# A minibinder against tRNA (guanine-N(7)-)-methyltransferase

The binder covered a mostly helical surface of tRNA (guanine-N(7)-)-methyltransferase from Bacteroidota. Glycine, alanine and valine lined the middle of this surface, with a lysine and an arginine at one end and a loop bearing leucine and isoleucine toward the other.

Target sequence: MRRQKMYRFEQNRLAPNVIERGKPLYSTIKGKWHPDYFQNDNPIVLELGCGKGEYTVGLASAYPDKNFIGVDIKGDRIARGSQAALAGDLANVAFLRTDIQYLDEFLAEGEVSEIWITFPDPQPRDKQEKHRLTYKTFLAKYATLLQPGGVLHLKTDNTPFYEYSLESLPANGFTILEATDNLYESPLNNLHLGIKTKYEAMFFEKGFSIKYLQSKKNG

Starting minibinder, 69 residues: DELRRRAKAVGAVVLIELIDRYPDYVNDRFLQYMGREYRDAVRTFDDVDEVRARLERAAEEFVAAEDAR

In silico complex, binder last:
């Protein structure tokens, strides 16, 4: 296991689709994703907490006219998605290794068309509120990064996080367009082409309902 | 069309699963082999479920060939 983890870190270091500390683009990519990485003007879709990259890579393969960035701090996780994207010859995929609190060091105002938050850590205790990915300081960052009319999506199994987000989004510069506490029985489920991560499939088989919010930034 | 989009998405997720399942076999040869199998499967499938089965079989064949060396 430790040998496999070190191999994955080495592959990330060599991979052209992984943006991480020690690589040239890590310090220069802000505001330059279209000209310096993707080399097209297609909309950029950001996934926060992408894990192994099932959504990032799966949707990129299905929608070649969109650009996808999967964000995760864990290099060994994103290595699988990075390798799959390279194997599939997908030029419209990148992985960014950073803590989500530092997104604005890598993305400029208005650079992103959509943001997906997929199965975030719920941070359930009251003292953990400022670490929730839909807390006001994070929402302010997303609103800055999103183009006018840009869309923020949330997908979670956690009811308290969903209910928190229902209140936090409208209070902090977003308008909820769609909400469901049972995504898989909703026509909105088509947004991910029926893709489930391994982790998501496990929750589904245990009978958990998957909640979904679609919102747009005000202005 | 919609079926091809789903086949591409399913196939990409299966590639991730197989890379995770066979960590000791992942190298440039494995990725190139699986990349070719992926492209063939999404181009020639009869139904989307076939894509998973074809990729899983391809990975097992690669692993068996490597073990025989």
């Amino acid at each position: 296991m430790r040998r496999q983890k070190m191999y994955r870190f080495e592959q990330n270091r060599l991979a052209p689709n992984v943006i991480e500390r020690g690589k040239p683009l890590y310090s220069t990519i802000k505001g330059k994703w279209h000209p310096d990485y993707f080399q097209n003007d297609n909309p950029i879709v950001l996934e926060l907490g992408c894990g192994k990259g099932e959504y990032t890579v799966g949707l990129a393969s299905a929608y070649p006219d969109k650009n996808f960035i999967g964000v995760d701090i864990k290099g060994d996780r994103i290595a699988r998605g990075s390798q799959a994207a390279l194997a599939g010859d997908l030029a419209n995929v990148a992985f960014l290794r950073t803590d989500i609190q530092y997104l604005d060091e890598f993305l400029a105002e208005g650079e992103v068309s959509e943001i997906w938050i997929t199965f975030p850590d719920p941070q359930p205790r009251d003292k953990q509120e400022k670490h929730r990915l839909t807390y006001k300081t994070f929402l302010a960052k997303y609103a800055t990064l999103l183009q006018p009319g840009g869309v923020l999506h949330l997908k979670t199994d956690n009811t308290p996080f969903y209910e928190y987000s229902l209140e936090s989004l409208p209070a902090n510069g977003f308008t909820i367009l769609e909400a469901t506490d049972n995504l898989y029985e909703s026509p909105l489920n088509n947004l991910h082409l029926g893709i489930k991560t391994k982790y998501e499939a496990m929750f589904f088989e245990k009978g958990f309902s998957i909640k979904y919010l679609q919102s747009k930034k005000n202005g | 069309d919609e079926l091809r989009r789903r086949a591409k998405a399913v196939g990409a997720v299966v590639l991730i699963e197989l890379i995770d399942r066979y960590p000791d076999y992942v190298n440039d040869r494995f990725l190139q082999y699986m990349g070719r199998e992926y492209r063939d499967a999404v181009r020639t499938f009869d139904d989307v479920d076939e894509v998973r089965a074809r990729l899983e079989r391809a990975a097992e064949e690669f692993v068996a060939a490597e073990d025989a060396r």

All structures and binding effects described here were predicted by a model, and experiments might show something different. Each candidate was made from the best design so far, called the baseline, and compared with it.

## Helix 1 and the target's basic patch

The first candidate combined D20Q in helix 1 with N27L in the following loop, and was predicted to weaken binding. Binder D20 had formed salt bridges with target K52 and R80. The neutral glutamine still touched both, but offered only a hydrogen bond to K52. L27 settled against target Y7, which the asparagine had only grazed. The lost charge pairing was the likeliest cost, although the two mutations were not separated. Neither was kept.

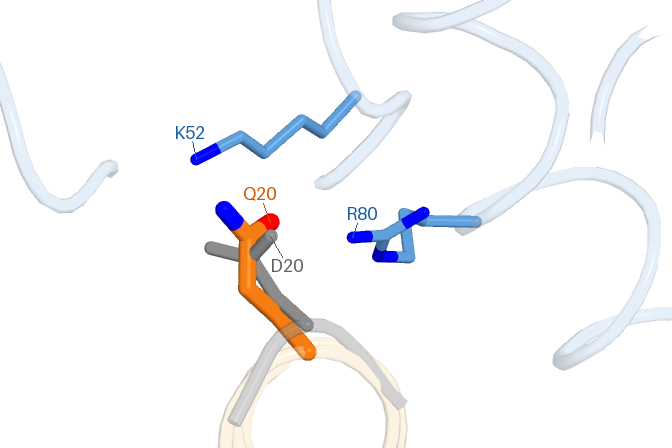
D20Q beside target K52 and R80, with the old side chain in gray, the new one in orange and target residues in blue. Each close-up shows one of several predicted models, with close polar atoms joined by dashes; the description keeps to bonds found in a majority of the models.

With I19K in helix 1, predicted affinity fell sharply, and the baseline stood. The isoleucine had rested against target R80, Q83 and A84. The candidate could not be placed reliably on the target, so its contacts were unknown. Plausibly, lysine gave up a nonpolar contact while bringing a positive charge close to R80.

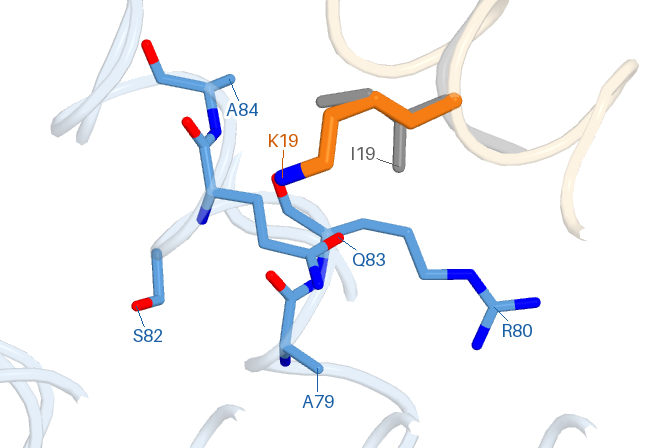
I19K laid onto the earlier design's pose, with target A79, R80, S82, Q83 and A84.

Pairing D20N with L31F in helix 2 was computed to be strongly unfavorable. No dependable binding arrangement emerged, and both were dropped. Asparagine is about the size of aspartate but lacks the charge that had paired with target K52 and R80. The larger ring at binder position 31, where leucine had touched target Q83 and A87, may have added to the loss.

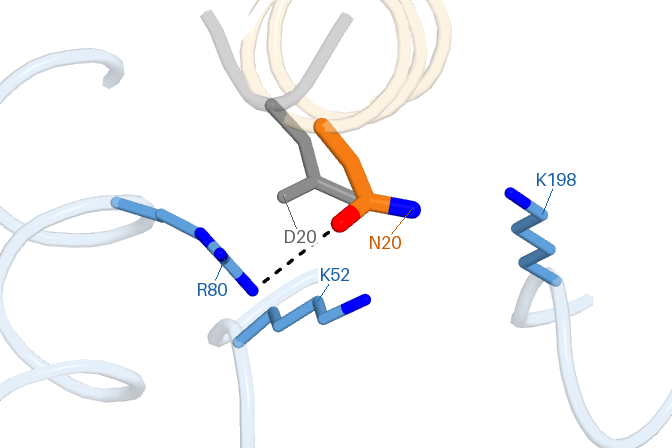
D20N with target K52, R80 and K198.

R5I, near the start of helix 1, lowered predicted affinity and was not retained. The arginine had donated a hydrogen bond to the backbone of target A62 and lain against Y63. Isoleucine touched A62 and L193 instead, and this packing apparently did not make up for the lost interactions.

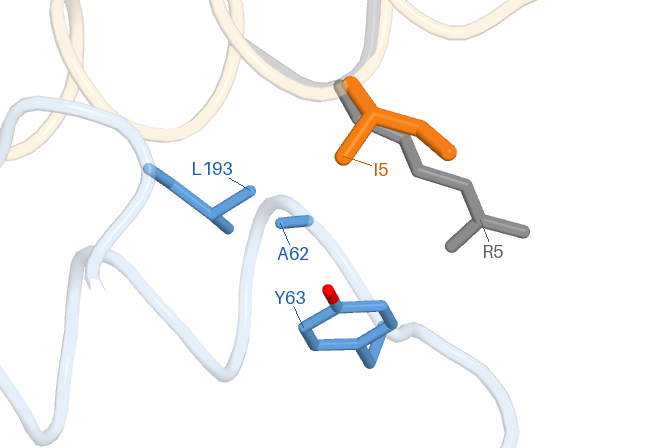
R5I with target A62, Y63 and L193.

Together, I16V and I19L in helix 1 were predicted to weaken binding. Binder I16 had reached across target K52, G53, E54, V57, R80, G81 and A84, whereas the shorter valine reached only K52 and E54. L19 held on to target Q83 and A84 but lost R80. Thinner packing in the middle of the interface could explain the result, without showing which mutation was responsible. The baseline was unchanged.

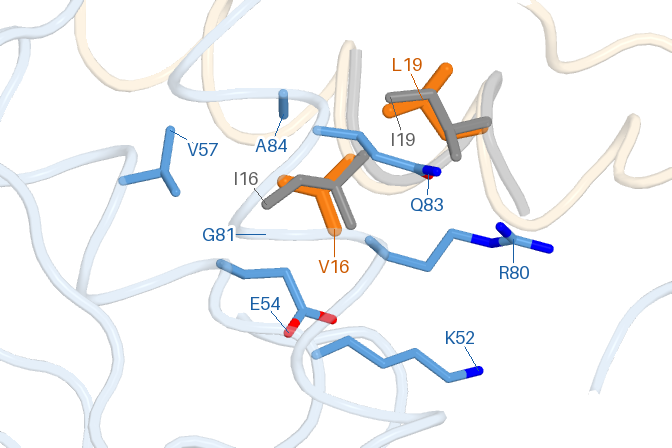
I16V and I19L with target K52, E54, V57, R80, G81, Q83 and A84.

K8R, also in helix 1, was predicted to strengthen binding. The lysine had lain against target S61 and hydrogen-bonded to it through the binder's backbone. Arginine preserved both interactions and added a side-chain hydrogen bond to the backbone of S61. That bond, well suited to a guanidinium group, probably supplied the gain, though contacts also shifted elsewhere. K8R entered the baseline.

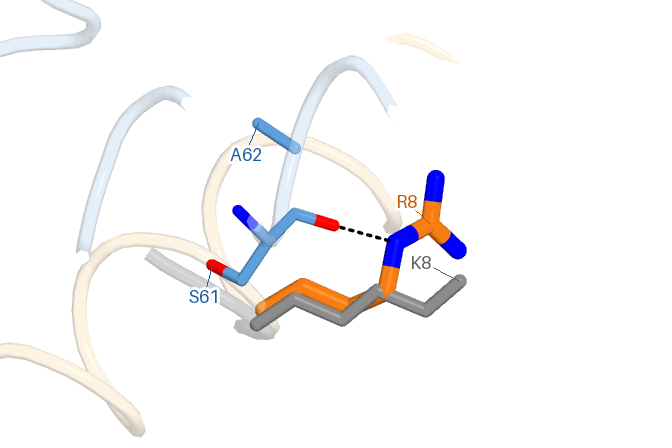
K8R with target S61 and A62.

## The center of the interface and helix 3 behind it

Predicted affinity was much lower for a candidate carrying E2D and V13K in helix 1. It had no trustworthy pose and was discarded. Binder E2 had only brushed target N190, while V13 had fitted against target E54 and I195. Placing a long, charged side chain in that packed position seemed the likelier problem, even with the acidic E54 nearby.

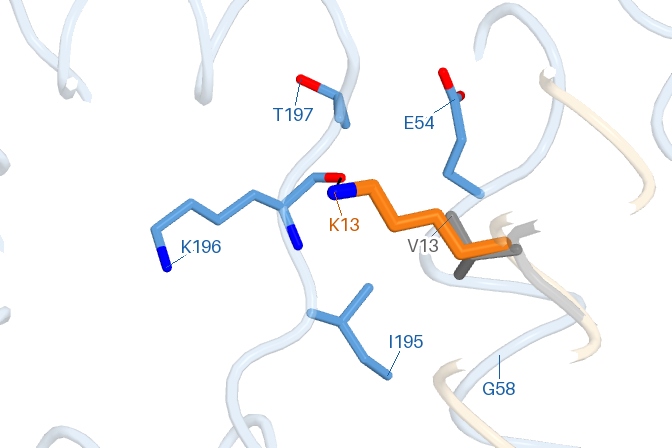
V13K with target E54, G58, I195, K196 and T197.

A65G in helix 3 left predicted affinity about the same and was not adopted. Neither alanine nor glycine made lasting contact with the target. Several distant contacts came or went, including a regained hydrogen bond from binder D24 to target Q4, which suggested that such small shifts need not signal a change in predicted binding.

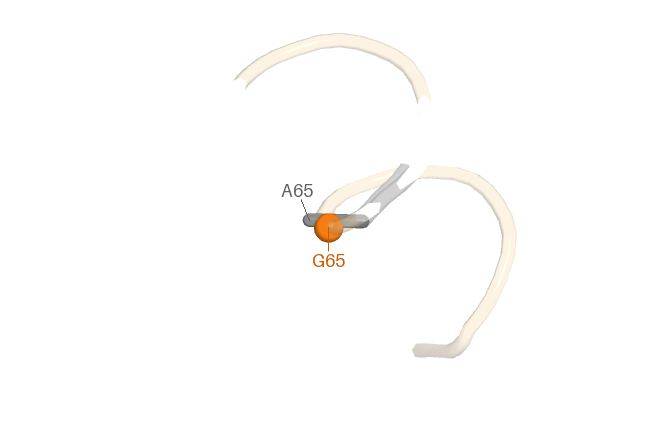
A65G, with no target residue close enough to be drawn.

The mutation I16W was computed to be highly unfavorable. In the baseline, the isoleucine sat against target E54, V57, G81 and A84. The tryptophan candidate could not be positioned with confidence, probably because the indole ring was too bulky for a spot where the helices approached so closely. It was set aside.

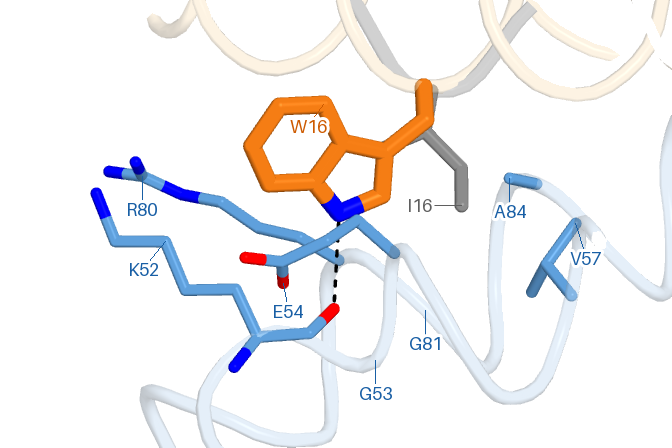
I16W with target K52, G53, E54, V57, R80, G81 and A84.

When I16V was combined with V48P in helix 3, predicted affinity rose. V16 touched target K52, E54, R80 and A84, giving up V57 and G81, while position 48 stayed clear of the target. Elsewhere, binder R5 gained contact with target L193, and binder D24 again bonded to target Q4. Valine had earlier been part of an unfavorable pair, so its effect may have depended on its neighbors, or the proline may have helped through the binder's fold. The contacts did not settle this. Both mutations were carried forward.

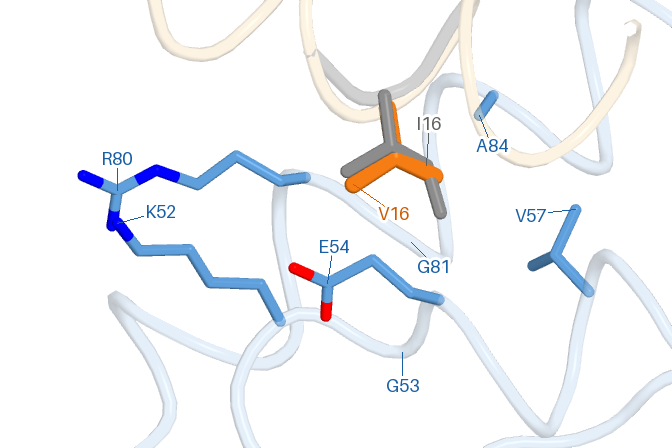
I16V with target K52, G53, E54, V57, R80, G81 and A84.

## The edge along target N190 to I195

E2L and L3E, at the start of helix 1, were computed to be favorable and joined the baseline. L2 lay against target N190, which the glutamate had scarcely reached, and binder A9 regained contact with target L193. Position 3 had no stable target contact before or after. The swap plausibly put the nonpolar side chain toward the target and the charged one toward solvent, but neither half was tested alone.

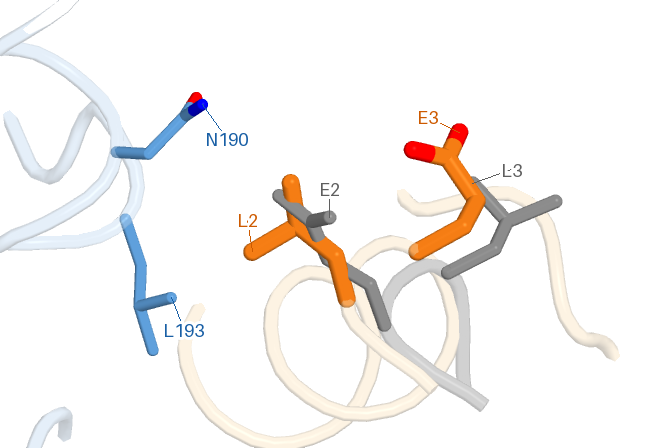
E2L and L3E with target N190 and L193.

A candidate with L2I and, in helix 2, R39K showed no clear change in predicted affinity. I2 touched target L193 in place of N190. K39 formed a salt bridge with target D89, replacing the arginine's hydrogen bond to the backbone of target A87. These may have been even trades, or opposing effects that cancelled. The baseline kept L2 and R39.

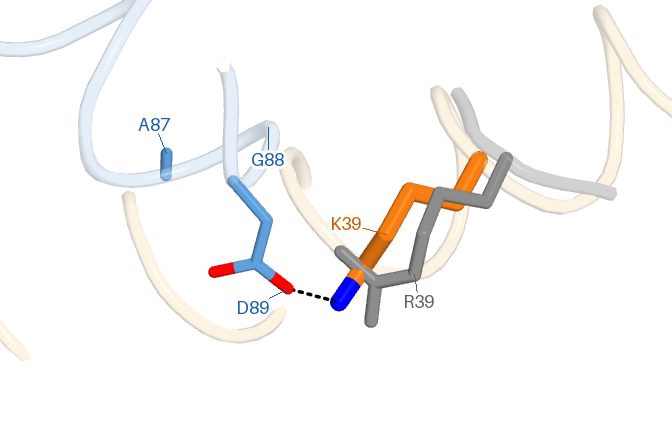
R39K with target A87, G88 and D89.

V13L was computed to be roughly neutral, so valine stayed. Leucine met the same target residues, E54 and I195. The position evidently had room for a somewhat larger aliphatic side chain but gained nothing from it.

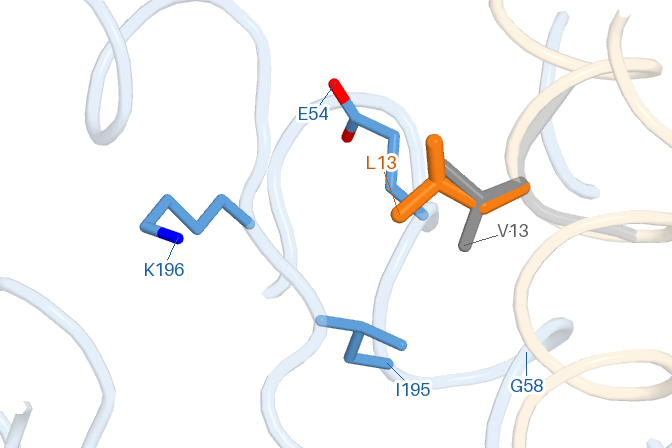
V13L with target E54, G58, I195 and K196.

## Helices 1 and 2 around target Q83 to G88

R6Y in helix 1 and L31Y in helix 2 were together predicted to weaken binding greatly. Y6 lay on target L193 as the arginine had. Y31 retained target Q83 but left A87, reaching instead to Q11 and forming a hydrogen bond there. The contacts did not readily explain so large a loss, though a bulky polar ring may have suited position 31 poorly. Both mutations were dropped.

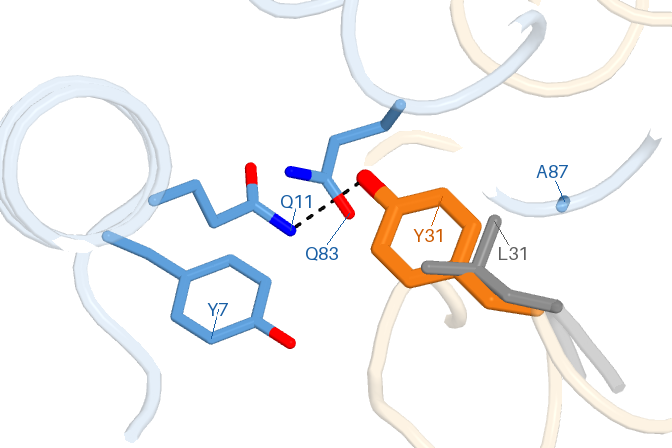
L31Y with target Y7, Q11, Q83 and A87.

Predicted affinity fell with A12S in helix 1 plus L31F, and neither was kept. S12 stayed against target V57 and made a hydrogen bond to target S61, while binder Y38 lost its own bond to S61. The serine may therefore have merely displaced an existing partner. F31 touched target Q83 and A87, as leucine had. Every candidate with an aromatic residue at position 31 was unfavorable, although each also carried another mutation.

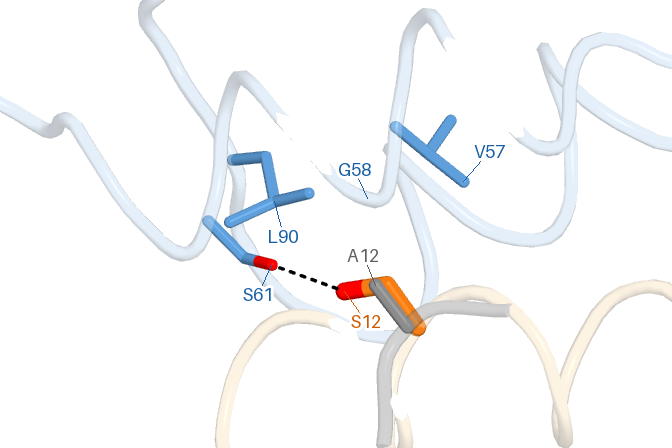
A12S with target V57, G58, S61 and L90.

The combination of L15R in helix 1 and R39G gave far lower predicted affinity, leaving the baseline in place. R15 traded leucine's nonpolar contact with target A84 for hydrogen bonds to the backbone of A84 and A87, plus packing against A87. G39 had no side chain to bond with A87. Binder Y38 also lost its hold on target S61 and G88, and binder R8 lost its backbone bond to S61. The new bonds apparently could not offset this wider loosening.

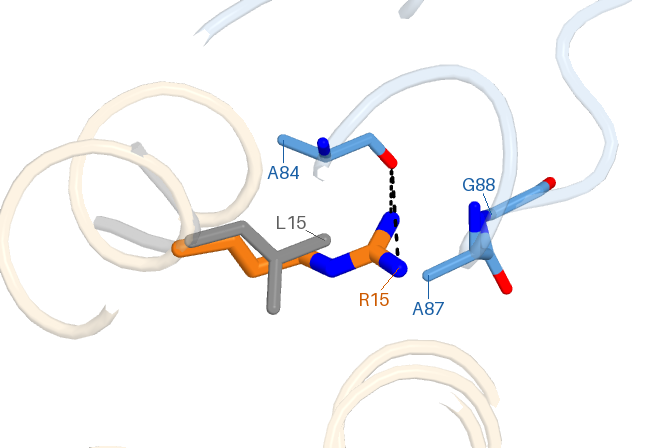
L15R with target A84, A87 and G88.

## The whole interface

The best design carried E2L, L3E, K8R, I16V and V48P. Its predicted affinity was much higher than that of the starting design, and its interface was modelled with confidence.

Final sequence: DLERRRARAVGAVVLVELIDRYPDYVNDRFLQYMGREYRDAVRTFDDPDEVRARLERAAEEFVAAEDAR

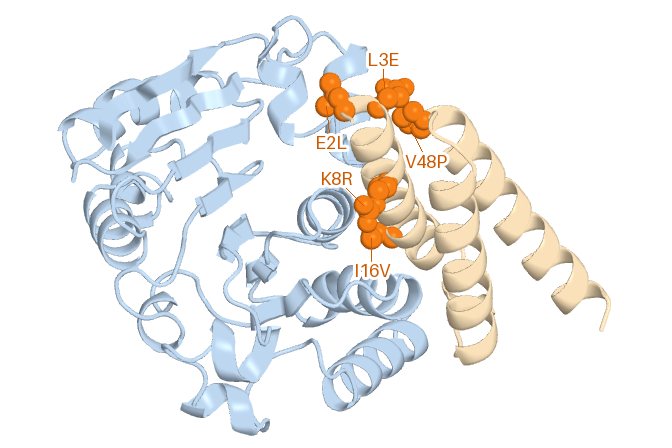
The final complex, with the target in pale blue, the binder in pale orange and side chains that differ from the start as orange spheres.

The predictions favored a helix 1 with a compact nonpolar face: A9 and A12 against target G58 and V57, valine or leucine at position 13 against E54 and I195, and L15, V16 and I19 toward the target helix bearing R80 and A84. Polar anchors flanked this face. At one end, binder D20 paired with target K52 and R80. At the other, binder R5 and R8 bonded to the backbone of target A62 and S61, with leucine or isoleucine at position 2 covering the edge. From helix 2, L31, Y38 and R39 held the target around Q83, A87 and G88.

The clearest things to avoid were tryptophan at binder position 16, lysine at 19 and isoleucine in place of R5. Paired mutations also argued, less directly, against a neutral residue at 20, lysine at 13, aromatic rings at 31, and new hydrogen bonds gained at the expense of existing contacts.